Client: How can an antibody cover an oily patch of leucine, isoleucine and methionine while accommodating the charged residues around it? That is the problem at this site on a Trm112 family protein from Gammaproteobacteria.

The target sequence is: MDRKLLEILRCPITKQPLKLLDSTHLETLNRLISEGEMCWADGTAVTEPITEALVTDNQTTIYEVEDGIPVMLEDRSLAADLIFSQ

The starting antibody Fv is: VH: EVQLVESGGDLVKPGGSLKLSCAASGFTFDDSIMSWVRQTPDKRLEWVATITTDGSNSYYPDTVKGRFTISRDNAKNTLYLQMSSLKSEDTAMYYCTRTDLENPDLGLPFDYWGQGTSVTVSS VL: NIMMTQSPSSLAVSAGEKVTMNCKSSQSLYESYMLGNMLAWYQQKPGQSPKLLIYWADERYSGVPDRFTGSGSGTDFTLTISSVQTEDLAVYYCHQHTIGLISTFGGGTKLEIK

Consultant: Every structure and outcome here is a computed estimate, not a measurement. HC and LC denote the antibody's heavy and light chains, each numbered sequentially. Each round is compared with the reference, the best design so far, and edits carry forward only when they produce a new reference.

Client: What happens to affinity with HC Thr53Arg and HC Leu108Ile?

Consultant: Predicted affinity falls, and no reliable pose emerges. In the reference, HC Thr53 hydrogen-bonds to target Asp2 through both backbone and side chain, while HC Leu108 lies against target Leu5 and Ile8. Arginine could complement Asp2 in charge, but may be too long here.

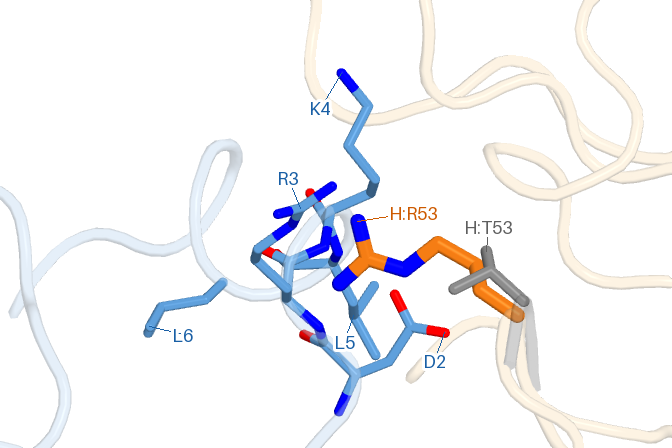
HC Thr53Arg is overlaid on the earlier pose near target Asp2 and Lys4, with the old side chain gray, the new one orange and target residues blue. Throughout, dashed lines are the polar contacts of just the one model drawn; some don't hold up in repeat predictions, and the text doesn't count them.

Client: Are HC Asn57His and LC Tyr33Met deleterious to binding?

Consultant: No, they are predicted to be advantageous, and become the reference. HC His57 rests against target Asp67 and Gly68, which asparagine only grazes. LC Met33 keeps tyrosine's contacts with target Leu9 and Met72 and its backbone hydrogen bond to Arg10, adding Pro12 and Pro70. A flexible, nonpolar chain may follow this surface better, though either edit could be responsible.

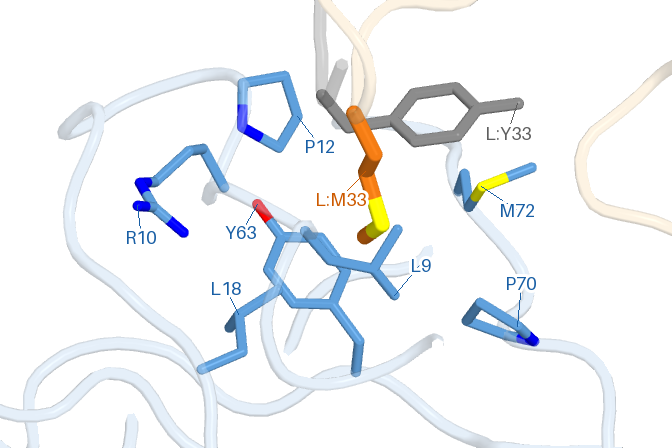
LC Tyr33Met is shown with target Leu9, Pro12, Pro70 and Met72.

Client: Is the variant with HC Pro104Arg and LC Gly100Ser worth pursuing?

Consultant: Not for binding; the prediction is about unchanged. HC Arg104 keeps proline's contact with target Ile8 and also reaches Glu7. LC Ser100, like glycine, only brushes target Ile69.

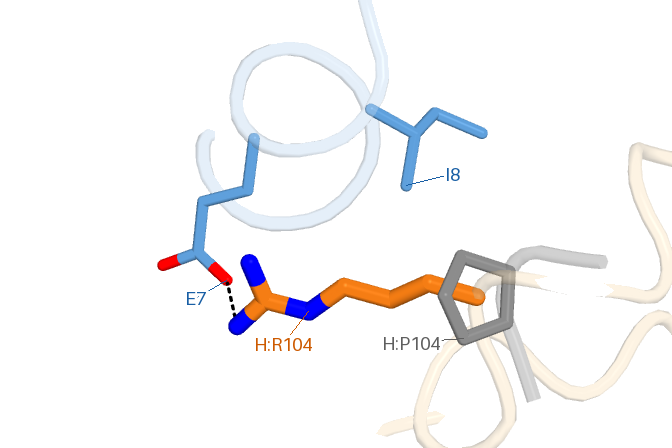
HC Pro104Arg is shown beside target Glu7 and Ile8.

Client: Are HC Thr52Leu, LC Met33Gln and LC Thr98Asp likely to be harmful?

Consultant: Yes, likely harmful. LC Gln33 keeps the backbone bond and target Met72 but loses Leu9, Pro12 and Pro70, suggesting that a polar amide suits this oily surface poorly. HC Leu108 also loses target Leu5. HC position 52 still touches target Asp2, and LC position 98 has no lasting contact either way.

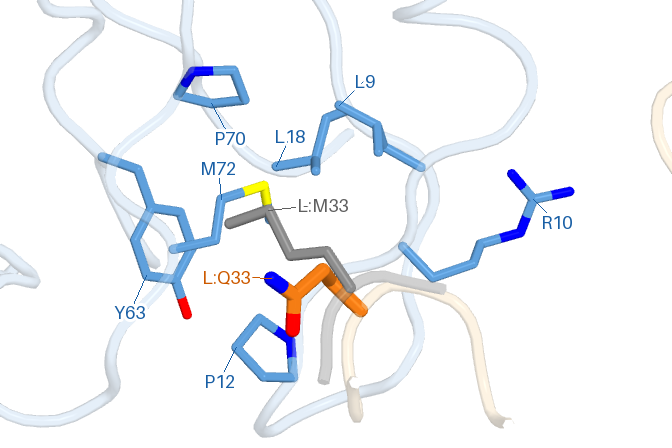
LC Met33Gln is shown among target Leu9, Pro12, Pro70 and Met72.

Client: Are HC Pro104Arg and LC Met34Phe predicted to improve on the reference?

Consultant: No, they are a step backward. HC Arg104 forms a salt bridge with target Glu7, LC Phe34 extends methionine's Ile8 contact to Leu9, and LC Ile99 gains target Leu5. These added contacts leave the decline unexplained.

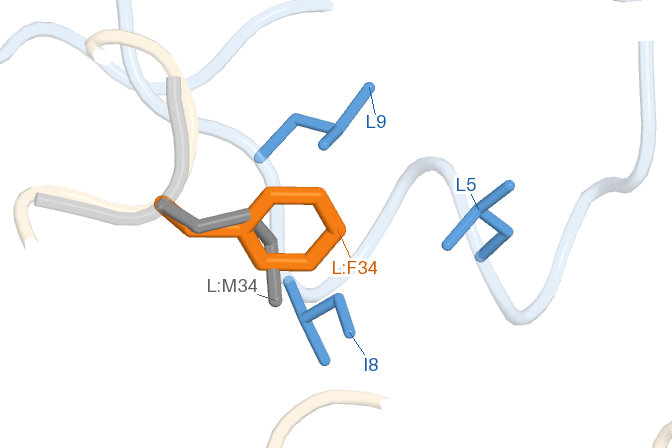
LC Met34Phe is shown with target Leu5, Ile8 and Leu9.

Client: How does affinity respond to HC Tyr59Leu and LC Leu35Glu?

Consultant: It falls in the prediction. HC Tyr59 hydrogen-bonds to the backbone of target Asp67 and leans on Ile69; leucine has no hydroxyl and scarcely reaches Ile69. LC Glu35 adds a salt bridge to its neighbour, target Lys15, apparently too little to compensate.

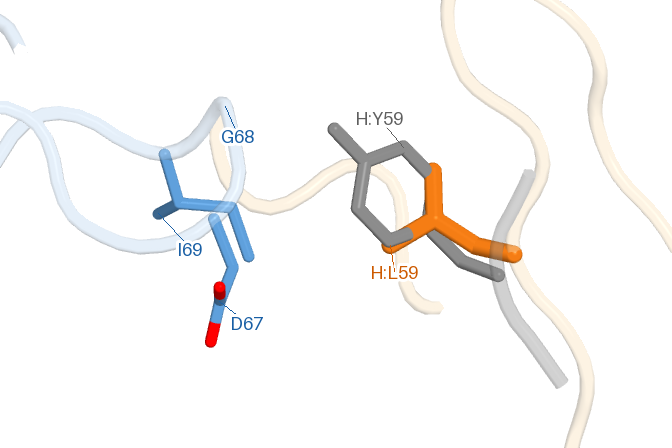
HC Tyr59Leu is shown beside target Asp67, Gly68 and Ile69.

Client: Are LC Met33Ile and LC Ile99Val deleterious?

Consultant: Yes, predicted binding suffers. LC Ile33 loses target Pro70, while LC Val99 trades target Leu9 for Pro70. Both stay hydrophobic, so reach and shape probably matter too.

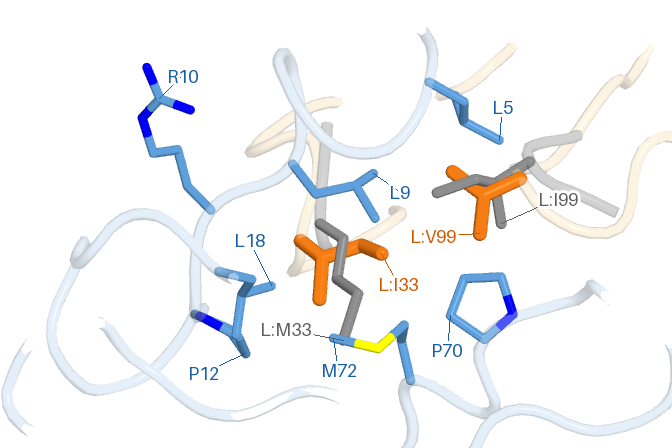
LC Met33Ile and LC Ile99Val are shown around target Leu9, Pro70 and Met72.

Client: Does the variant with HC Thr53Gly and HC Tyr59Gln merit pursuing?

Consultant: No, it is predicted to bind far worse, and its placement is uncertain. The edits remove the hydroxyl that bonds to target Asp2 and the ring that covers Ile69, plausibly loosening two anchors together.

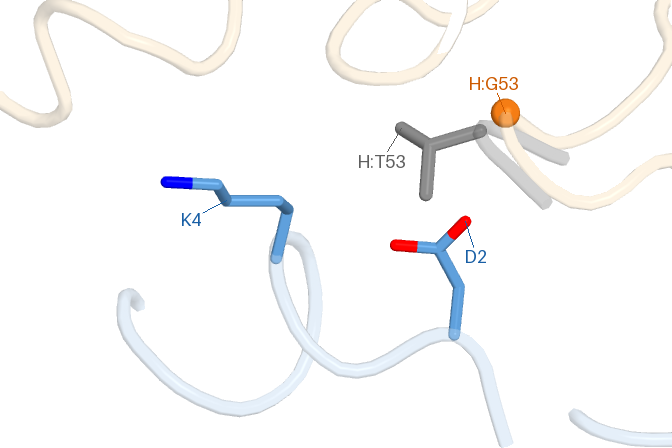
HC Thr53Gly is shown near target Asp2 and Lys4.

Client: Are HC Thr53His and LC Met34Leu likely to harm binding?

Consultant: Yes, likely very harmful, with no dependable pose. Histidine may not reproduce threonine's close fit against target Asp2, and branched leucine may sit differently from methionine on target Ile8. Their effects cannot be separated.

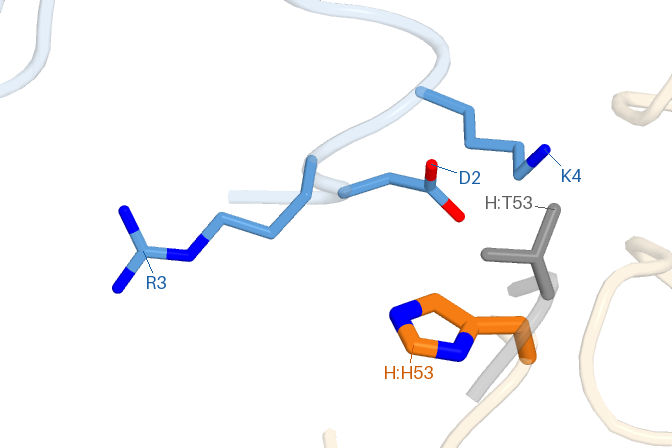
HC Thr53His is shown with target Asp2, Arg3 and Lys4.

Client: Are HC Thr99Ile and LC Ile102Arg a predicted improvement on the reference?

Consultant: Yes, an improvement, and this becomes the reference. Neither position steadily touches the target before or after, so contacts offer no explanation. An indirect effect on the binding loops is possible.

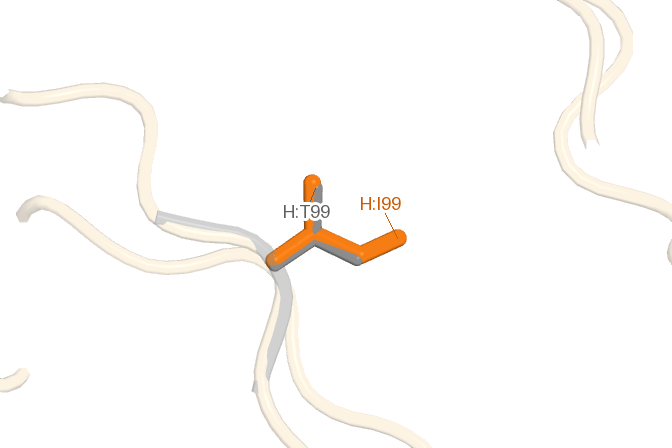
HC Thr99Ile is shown, with no target residue close enough to draw.

Client: What do HC Leu108Ile and LC Ile99Met do to affinity?

Consultant: Computed affinity falls. HC Ile108 gives up leucine's contact with target Leu5. LC Met99 keeps target Pro70 and Met72 but exchanges Leu9 for Leu5. Thinner coverage of the two leucines may outweigh gains elsewhere, including a hydrogen bond from LC Ser32 to the backbone of target Met72.

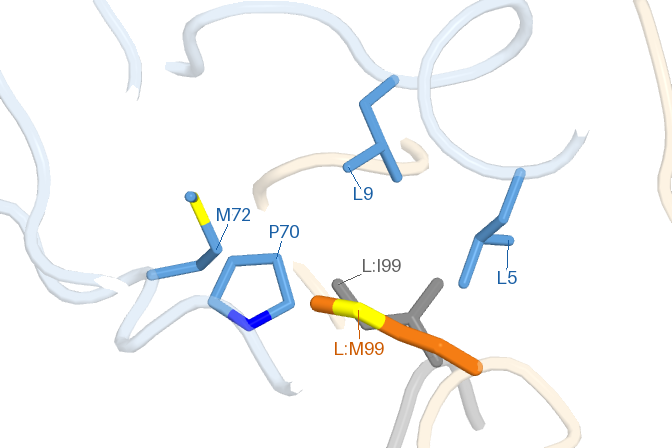
LC Ile99Met is shown with target Leu5, Leu9, Pro70 and Met72.

Client: Are HC Thr52Glu, HC His57Asp and LC Met33Arg deleterious?

Consultant: Yes, severely so in the prediction, which finds no convincing pose. On the reference geometry, the new acids would face target Asp2 and Asp67, while arginine would bring charge among target Leu9, Leu18, Tyr63, Pro70 and Met72. Any of these could be costly.

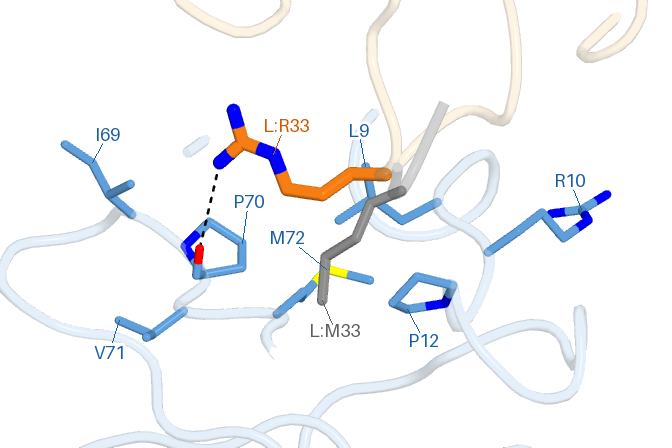
LC Met33Arg is shown near target Leu9, Arg10, Pro70 and Met72.

Client: Is the variant with HC Asp54Ile and HC Leu108Phe worth pursuing?

Consultant: No, modelled binding is far worse, and the complex has no trustworthy arrangement. Replacing HC Asp54 removes a like charge near target Asp2, but also changes the loop beside HC Thr53. Phenylalanine may crowd target Leu5, where leucine fits.

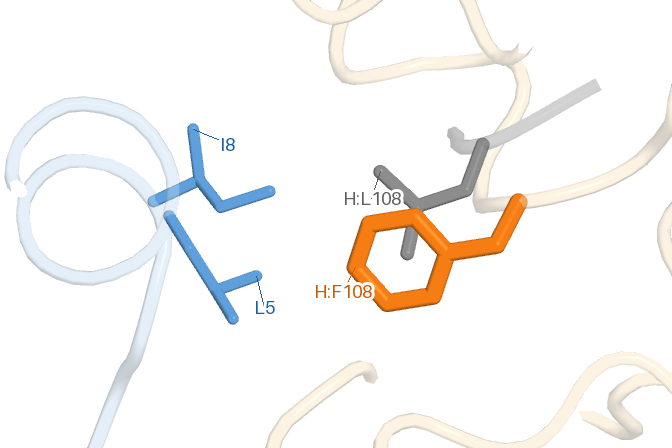
HC Leu108Phe is shown beside target Leu5 and Ile8.

Client: Are HC Thr52Tyr, HC Thr53Ser and HC His57Tyr likely to be harmful?

Consultant: Yes, the expected harm is large. HC Tyr52 adds target Met1 and a hydrogen bond to the Gly68 backbone, and HC Tyr57 keeps histidine's partners. HC Ser53 retains both hydrogen bonds to target Asp2 but loses threonine's snug contact with it. The missing methyl or two bulky rings may matter, though the contacts hardly explain so large a drop.

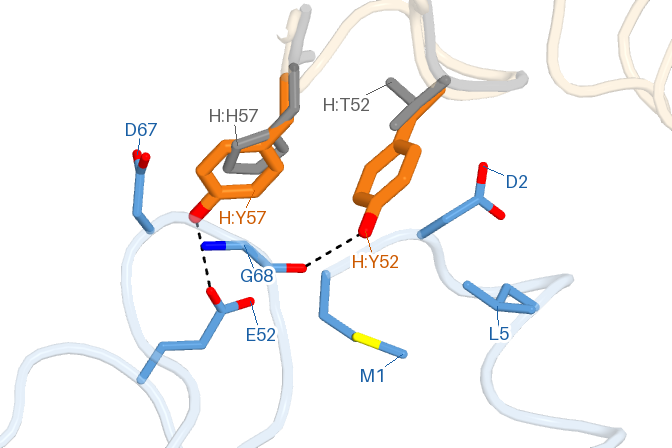
HC His57Tyr and HC Thr52Tyr are shown with target Met1, Asp2, Asp67 and Gly68.

Client: Are HC Thr53Ile and LC Ser32Arg predicted to beat the reference?

Consultant: No, they are a large step backward. HC Ile53 keeps the backbone bond to target Asp2 and touches Lys4, but lacks the hydroxyl for the second bond. LC Arg32 stays against target Pro12 and gains a salt bridge with Glu74, which seemingly cannot make up the loss.

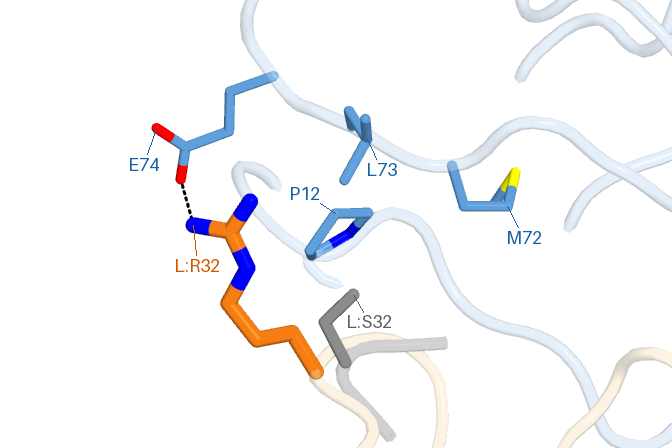
LC Ser32Arg is shown with target Pro12 and Glu74.

Client: What happens to affinity with HC Glu102Asp, LC Met34Phe and LC Gly100Ser?

Consultant: Predicted affinity rises, making this the reference. The edited positions keep their contacts: LC 34 covers target Ile8 and Leu9, LC 100 skims Ile69, and HC 102 has no steady partner. Target Leu5 passes from HC Leu108 to LC Ile99, HC Tyr59 settles against Asp67, and LC Met33 loses Leu9 and its backbone bond to Arg10. The cause is unclear, especially as LC Phe34 also appears in a losing round.

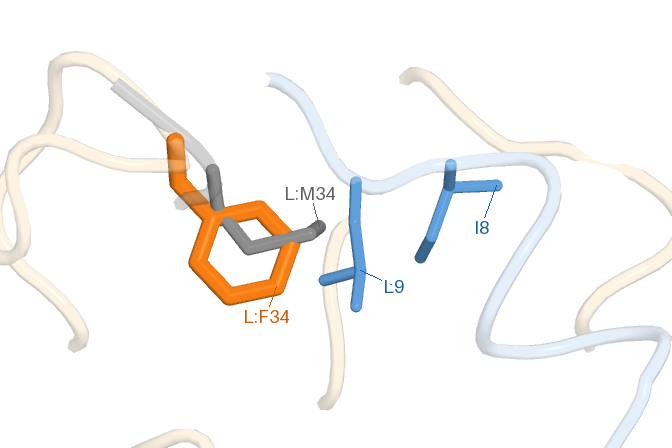
LC Met34Phe is shown against target Ile8 and Leu9.

Client: Are HC Pro104Arg and LC His97Leu deleterious?

Consultant: Yes, according to the prediction. HC Arg104 keeps target Ile8 but now lies near the like charge of Arg10, and HC Tyr59 loses some contact with target Asp67. LC position 97 has no steady contact either way. Repulsion may contribute, and none of the rounds with this arginine brings a gain.

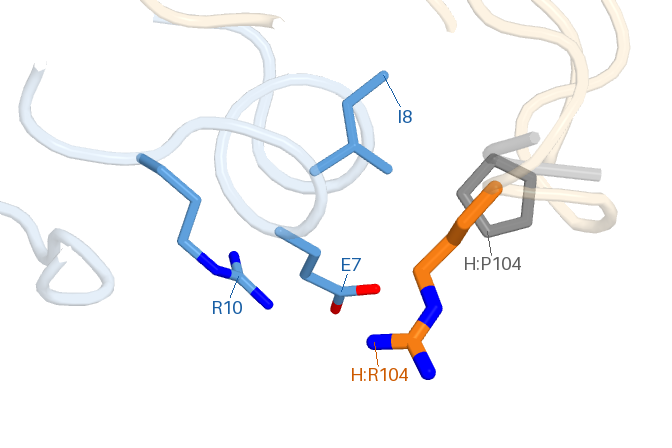
HC Pro104Arg is shown with target Glu7, Ile8 and Arg10.

Client: Which design is best overall?

Consultant: The current reference, carrying HC Asn57His, Thr99Ile and Glu102Asp with LC Tyr33Met, Met34Phe, Gly100Ser and Ile102Arg. It is predicted to bind far better than the start, with moderate confidence in its interface.

Its sequence is: VH: EVQLVESGGDLVKPGGSLKLSCAASGFTFDDSIMSWVRQTPDKRLEWVATITTDGSHSYYPDTVKGRFTISRDNAKNTLYLQMSSLKSEDTAMYYCTRIDLDNPDLGLPFDYWGQGTSVTVSS VL: NIMMTQSPSSLAVSAGEKVTMNCKSSQSLYESMFLGNMLAWYQQKPGQSPKLLIYWADERYSGVPDRFTGSGSGTDFTLTISSVQTEDLAVYYCHQHTISLRSTFGGGTKLEIK

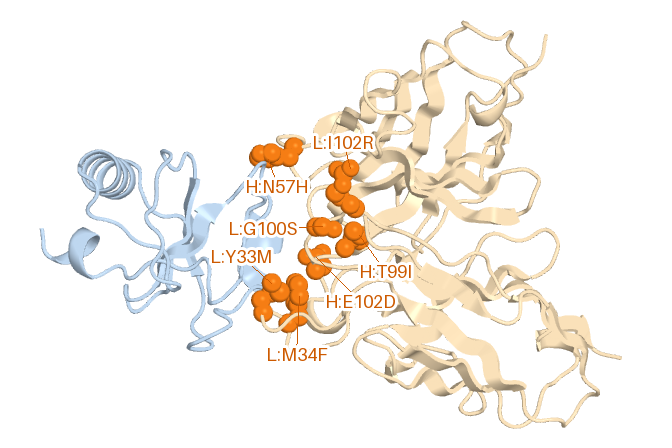
The final complex shows the target in pale blue and the binder in pale orange, with side chains that differ from the start as orange spheres.

Client: What does this target want from a binder?

Consultant: The predictions favor a hydrophobic centre: HC Leu101 and LC Ile99 on target Leu5, HC Pro104 and LC Phe34 on Ile8, that same phenylalanine on Leu9, LC Leu101 on Ile69, and flexible LC Met33 on Met72.

Around it, they favor well-fitted polar anchors: small, hydroxyl-bearing HC Thr53 at target Asp2, HC Tyr59 bonding to the Asp67 backbone, HC His57 against Gly68, and HC Asp31 pairing with Lys4.

They disfavor replacing HC Thr53, Tyr59 or Leu108, putting polar or charged side chains at LC 33, and adding acids opposite the target's aspartates. Extra salt bridges at the rim do not rescue a variant. Since edits always come in groups, these preferences remain inferences.